Side-chain preferences of an antibody Fv against a gammaproteobacterial metal-binding protein

An asparagine stands out in this binding site: set in a loop just after a proline and a glycine, it meets the antibody's heavy chain through both hydrogen bonds and close packing. It belongs to the target, a metal-binding protein from Gammaproteobacteria. All structures and binding outcomes described here are computational estimates, and none has been measured.

Target sequence: MNNSKCFTNTECEYYPCHSVKGDLNCLFCYCPLYFLDCPGNFIMIDGKIKDCSSCVFPHQGEKSWDLVQAELQKAISK

Starting Fv: VH: QVQLQQPGSELVRPGASVKLSCKASGYSYTSYYMHWVKQRPGQGLEWIGNIVTGYGETNYNEKFKRKATLTVDTSSNTAYMELSSLTSEDSAVYFCTVNNLQYWGQGTSVTVSS VL: DVVMTQTPLSLPVSLGDQASISCRSSQSSLESKAIIFVHWYLQKPGQSPKLLIYKESIRMSGVPDRFSGSGSGTDFTLKISRVEAEDLGVYFCSQQIGDDLTFGGGTKLEIK

Predicted structure:
Amino acid sequence: MNNSKCFTNTECEYYPCHSVKGDLNCLFCYCPLYFLDCPGNFIMIDGKIKDCSSCVFPHQGEKSWDLVQAELQKAISK
Amino acid sequence: QVQLQQPGSELVRPGASVKLSCKASGYSYTSYYMHWVKQRPGQGLEWIGNIVTGYGETNYNEKFKRKATLTVDTSSNTAYMELSSLTSEDSAVYFCTVNNLQYWGQGTSVTVSS
Amino acid sequence: DVVMTQTPLSLPVSLGDQASISCRSSQSSLESKAIIFVHWYLQKPGQSPKLLIYKESIRMSGVPDRFSGSGSGTDFTLKISRVEAEDLGVYFCSQQIGDDLTFGGGTKLEIK
């Protein structure tokens, strides 16, 4: 397991907070894509609160590291 | 505003396939989850699956894995669902929906008839 | 394998009555490998479903405060304190776990 790209916190009181295939990636529990043009599965409350409670996009094992980095690069390149 | 444009109806024969379209407009996100939902008359709603439009990754309800195929054409911002080996059980309204089922198309009524 | 059992199937009311709709999940949060969220939708004839209540109790924008949702574990309830004509239609609950959604069978709210 490569802990720099995926960390699973089995001691968390909310574990497992999402149902994912493979390891739950907790590195992005506080997701860096929140304020960006993100491809996540979220809902907008009152037009201003992005609720990501059901979004698994950043939590899908090691592959989510690459997905999040790609989205961050898109935002930087703009 | 977000609009998801779907054809109103499709009439198809048993055993054939049909490919349903859903064209998104007015949505400011470049990539997103497109979900599909089936509704048979008098039987409520069933979630079929989703596709992440910018990546093409699909997630299916196990019940529909051998029935439905989700694809996307990013150049036209159009998602597709192909239903195969049609039977009368596939006669239903099929909705596309985005934003974790917050915004819905008007649905396509599929009728499978000989 | 997850079943949402929604009751009643039909709920006849007079305008101004209180209405109560129940959903029960076949899977508790203790049996789940993830947090379970329950949502409520209204579908009027010829229309798409409209999300009313998100995550058990959060009213979406434009939803009147006569609608309230509650529940936890396996039992969830939608209440309408004073039914108006615009509230008539079919109500659905859904259970969401990660990407997976399961809908209840629906409750038709109709005039007596």

Numbering runs sequentially along each chain. Antibody residues are marked heavy or light, and unmarked residues belong to the target. Each mutant is built on, and compared with, the best design so far.

The first mutant combines heavy S28N in CDR-H1 with light G98F in CDR-L3. The serine only grazes D37, and the glycine S19, S54 and V56. Predicted affinity falls sharply, and the starting design stands. Heavy N28 remains peripheral, while light F98 lies against S19, V20 and K21. Heavy Y33 loses F57 and heavy H35 its hydrogen bond to N41, so the added bulk may disturb the central fit.

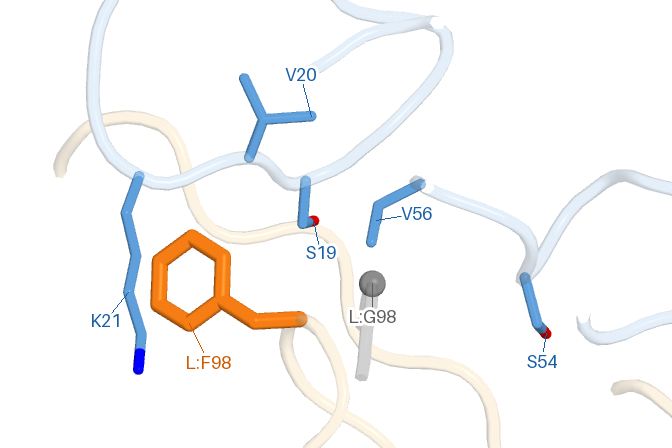
Light G98F beside target S19, V20 and K21, with the old side chain gray, the new one orange and target residues blue. Here and below, any dashes link polar atoms that lie close in one sampled model; a bond that most other predictions lack is treated as absent in the text.

Heavy Y29R replaces a CDR-H1 ring resting on D37 and F42, and heavy E57L replaces a CDR-H2 glutamate salt-bridged to K63. Predicted binding is improved, and both mutations are carried forward. Heavy R29 keeps the F42 contact and donates hydrogen bonds to the backbone of C38, P39 and G40, while heavy L57 meets L67. A salt bridge also appears between light D100 and K21. Arginine suits exposed carbonyls and leucine a nonpolar helix surface, so either could contribute.

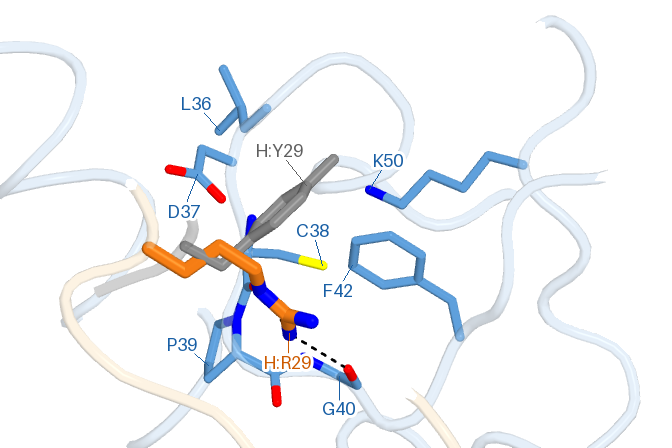
Heavy Y29R with target D37, C38, P39, G40 and F42.

Heavy S31V alters a contact with P39, alongside heavy N99M in CDR-H3, where the asparagine brushes F42, I43 and M44. The result is a large predicted loss, and neither is kept. The valine still meets P39 and the methionine presses on F42 and M44, but heavy Y55 loses F57. The larger side chains possibly crowd the interface.

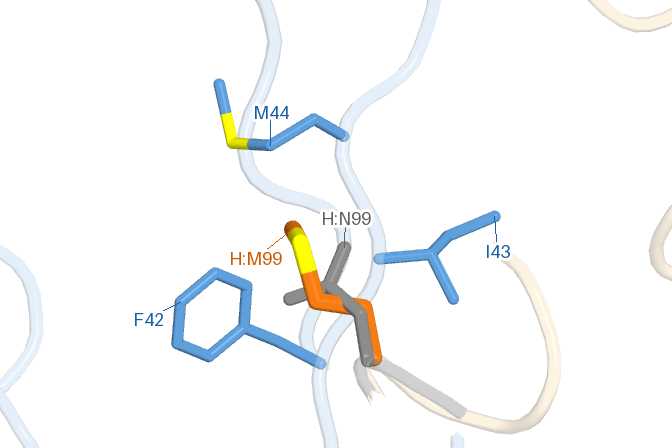
Heavy N99M near target F42, I43 and M44.

Heavy R29Y removes the arginine bonded to the loop backbone, while heavy S31R places one beside P39. Predicted affinity falls, and the pair is dropped. Heavy Y29 returns to D37 and F42. Heavy R31 bonds to the D37 backbone and pairs with E71, but approaches K74 and K78, whose repulsion may compound the loss of the original bonds.

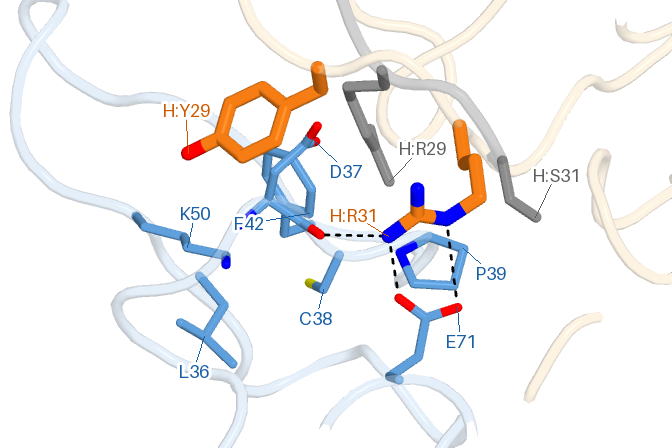
Heavy R29Y and heavy S31R with target D37, P39, F42 and E71.

Heavy L101Y in CDR-H3 and light E31H in CDR-L1 both change residues without lasting target contact. There is a predicted gain, and this becomes the best design so far. Neither new side chain settles on the target, so direct contacts do not explain it. Elsewhere, heavy N100 gains F42 and cedes its S54 hydrogen bond to light Q96, and heavy R29 loses its bond to P39.

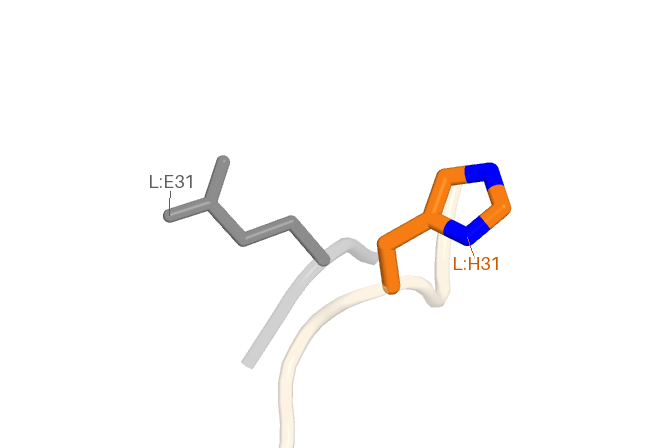
Light E31H, with the old binder laid onto the new pose and no target residue near enough to draw.

Heavy N100D changes an asparagine that bonds to N41 and touches F42; light A34P changes an alanine skimming P16. Predicted binding is essentially unchanged, and neither is adopted. The aspartate bonds to N41 and S54 and the proline meets S19, while light Y54 loses its bond to D51. These shifts may cancel out.

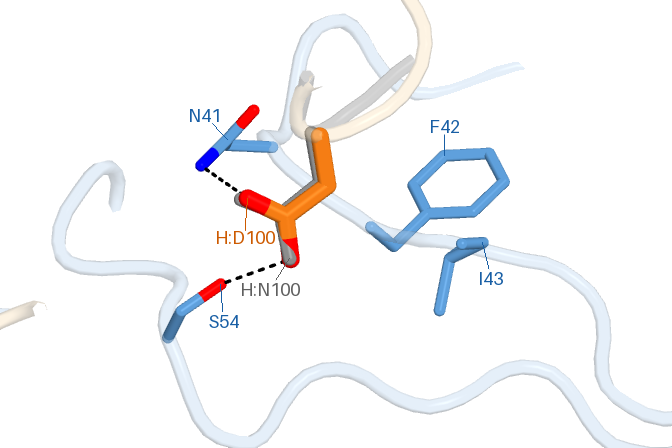
Heavy N100D among target N41, F42, I43 and S54.

Light F37L in CDR-L1 and light M60L in CDR-L2 alter residues lying against S53 and I43, respectively. Predicted affinity rises, and both are retained. The leucines keep those partners, while light H31 now reaches Y14, light K33 reaches E13 and heavy N100 bonds to S54. Although some other contacts lapse, the more compact side chains may let CDR-L1 settle closer.

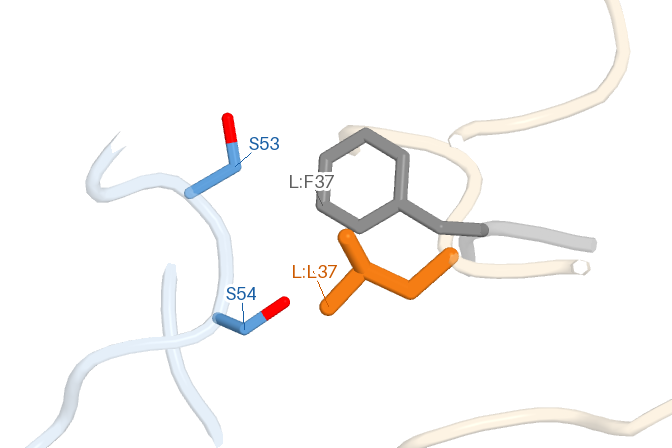
Light F37L beside target S53 and S54.

Heavy L57R replaces the leucine on L67. With it, light Y54R replaces a framework tyrosine that covers I43 and I45 and bonds to D51 and S54. Predicted binding is greatly reduced, and the mutant is discarded. Heavy R57 sits near the like-charged K63, and light R54 forms a salt bridge with D51 but gives up I45 and S54. Repulsion and lost packing probably outweigh the new ion pair.

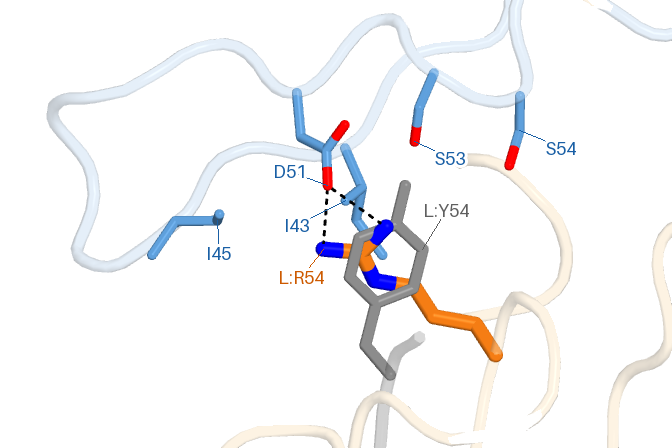
Light Y54R with target I43, I45, D51 and S54.

Heavy R29Y is next paired with light H31Y. The arginine bonds to the C38 and G40 backbone, while the histidine rests on Y14 and bonds to the Y15 backbone. Predicted affinity falls, so both old residues stay. Heavy Y29 lies on D37 and F42, and light Y31 merely brushes P16, suggesting that these rings cannot make up for the backbone bonds.

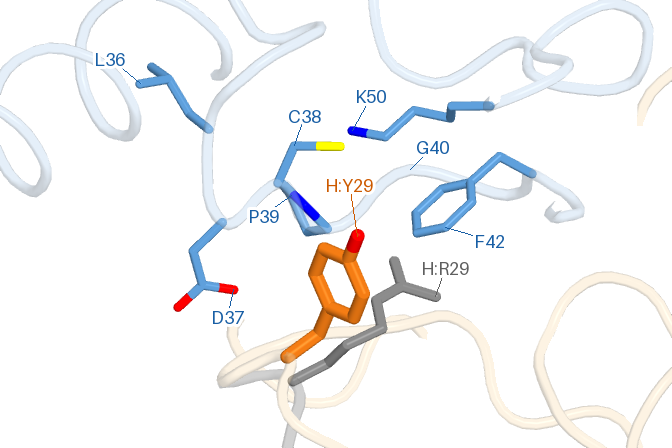
Heavy R29Y beside target D37, C38, G40 and F42.

Heavy L57V shortens the side chain on L67, and light L37H puts a polar ring at the S53 contact. A predicted loss follows, and neither is kept. The histidine still meets S53, but the valine only grazes K63, apparently too short for L67. The light-chain contacts with E13 and Y14 also disappear.

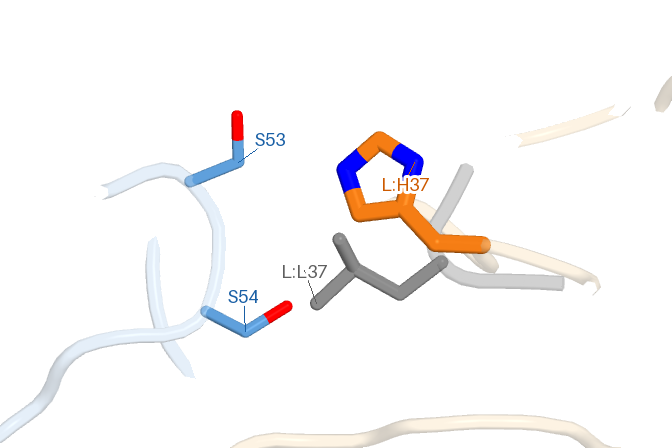
Light L37H next to target S53 and S54.

Heavy R29T exchanges the arginine at C38, G40 and F42, while light L60W enlarges the residue on I43. Predicted binding is reduced, leaving the best design so far in place. The tryptophan spreads over I43, M44 and I45, but the threonine scarcely reaches D37, and heavy T30 loses its bonds there. Extra nonpolar contact seemingly cannot offset a looser CDR-H1.

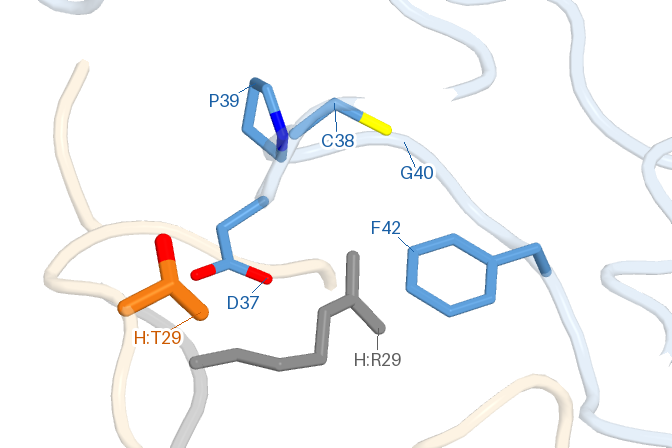
Heavy R29T with the target loop residues D37 to G40 and F42.

Heavy R29H and light H31W put different rings where the old residues bond to the backbone, at C38 and G40 and at Y15, respectively. Predicted affinity falls, and both are set aside. Heavy H29 touches F42 and bonds to D37 instead, while light W31 only skims P16 and S19. Histidine probably lacks arginine's reach, and tryptophan may fit poorly beside Y14.

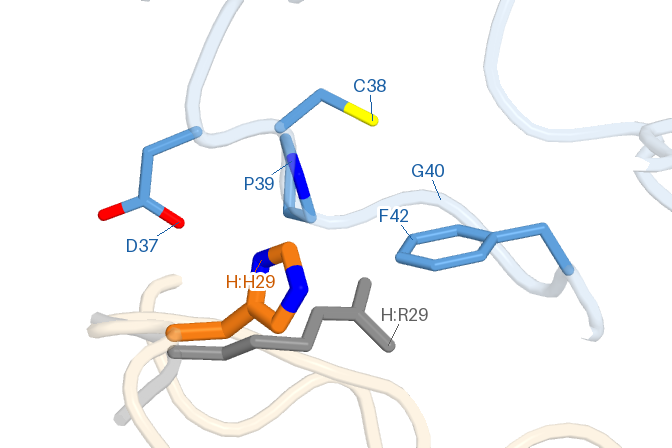
Heavy R29H near target D37, C38, G40 and F42.

Heavy R29Y and light H31E return the same backbone-bonding positions to their starting residues. The reversal brings a predicted loss and is not retained. The tyrosine leans on D37, C38 and F42 without hydrogen bonds, and the glutamate finds no stable partner. Either change could be responsible.

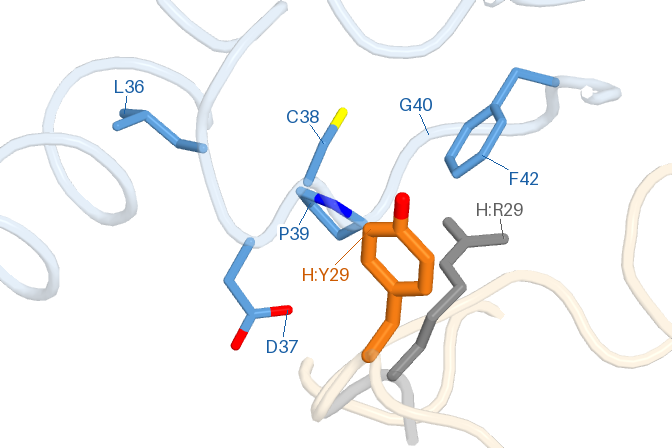
Heavy R29Y with target L36, D37, C38 and F42.

Heavy V52A trims a CDR-H2 valine at the fringe of P39 and F57, and heavy N100Q lengthens the amide bonded to N41 and S54. Predicted binding is reduced, and the pair is dropped. The alanine has no persistent contact, and the glutamine keeps its bonds but shifts its packing from N41 and F42 to I43. Heavy T30 loses D37 and heavy Y33 loses P39, suggesting a displaced CDR-H1.

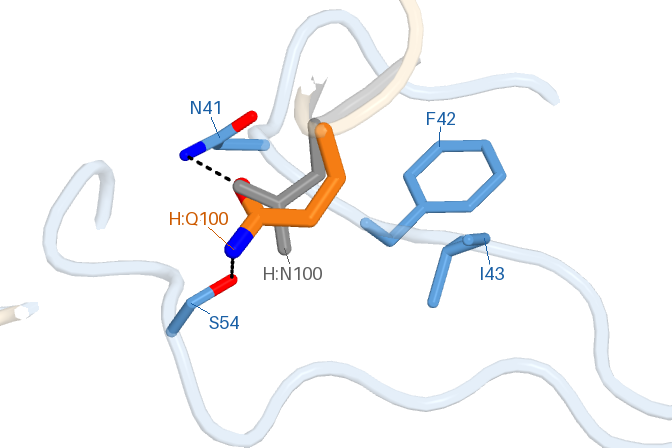
Heavy N100Q among target N41, F42, I43 and S54.

Heavy R29Y, at the C38 and G40 contact, is now combined with light L37F, at the S53 contact. Predicted affinity falls, and neither is carried forward. The phenylalanine touches S53 and S54, and the tyrosine D37 and F42. The missing arginine bonds are a likely cost, and light K33 also leaves E13.

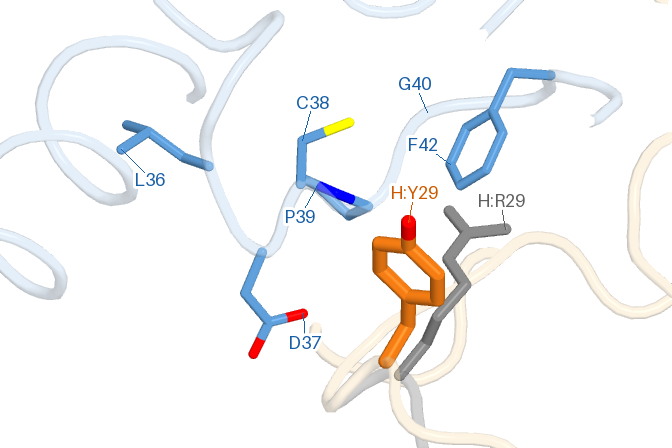
Heavy R29Y alongside target D37 to G40 and F42.

Light Y54W enlarges the ring serving I43, I45, D51 and S54, and light I97V shortens a CDR-L3 residue glancing off S19. The mutant shows a predicted loss and is discarded. The valine stays marginal. The tryptophan preserves the isoleucine contacts and the D51 bond but touches S54 without bonding, which hints that the tyrosine hydroxyl matters.

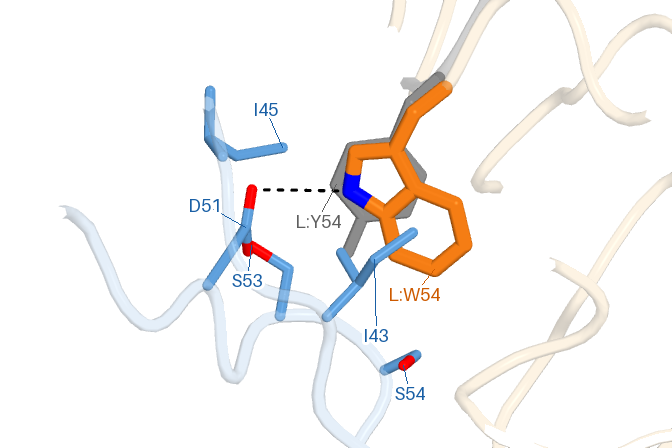
Light Y54W with target I43, I45, D51 and S54.

Heavy R29Y and heavy S31R recur on the updated background, replacing the arginine at C38 and G40 and the serine on P39. Predicted binding is again reduced, and neither is kept. Heavy Y29 touches only F42, heavy R31 pairs with E71 but lies close to K74, and heavy T30 loses its D37 bonds. The arginine's value thus appears to depend on its placement.

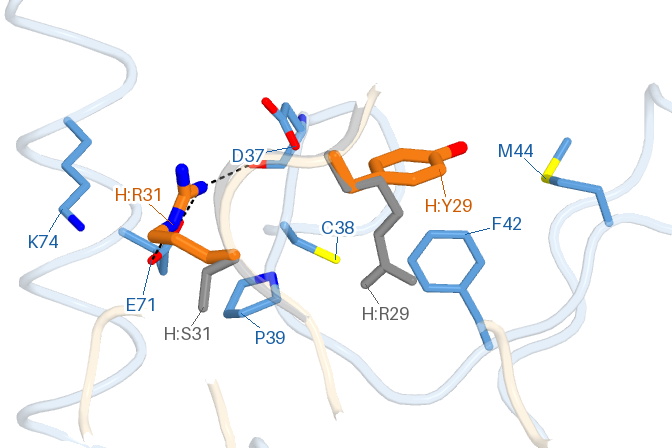
Heavy S31R and heavy R29Y with target D37, P39, F42, E71 and K74.

The best design overall carries heavy Y29R, E57L and L101Y with light E31H, F37L and M60L. Its predicted binding is greatly improved over the start, and its interface is modelled with confidence.

Final Fv: VH: QVQLQQPGSELVRPGASVKLSCKASGYSRTSYYMHWVKQRPGQGLEWIGNIVTGYGLTNYNEKFKRKATLTVDTSSNTAYMELSSLTSEDSAVYFCTVNNYQYWGQGTSVTVSS VL: DVVMTQTPLSLPVSLGDQASISCRSSQSSLHSKAIILVHWYLQKPGQSPKLLIYKESIRLSGVPDRFSGSGSGTDFTLKISRVEAEDLGVYFCSQQIGDDLTFGGGTKLEIK

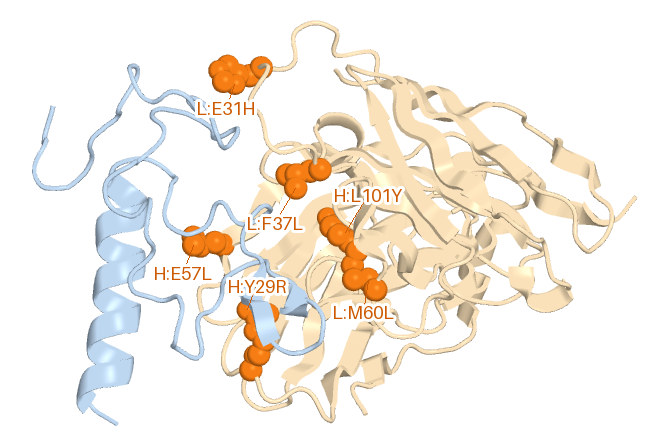
The whole final complex, with the target pale blue, the binder pale orange and side chains that differ from the start as orange spheres.

The predictions favor a binder that holds the target loop from D37 to F42 with well-placed hydrogen bonds: heavy R29 to the backbone, heavy T30 to D37, and heavy H35 and a short polar residue at heavy 100 to N41. The rings of heavy Y33 and heavy Y55 cover P39 and F57. Around this core they favor leucines at heavy 57, light 37 and light 60, facing L67, S53 and I43, with histidine at light 31 beside Y14. Light Y54 spans the target isoleucines and D51, which also pairs with light K55. Because the mutations come in pairs, these individual preferences remain inferences. The predictions disfavor replacing heavy R29, adding bulk at light 98 or heavy 99, and placing positive charge near K63 or K74.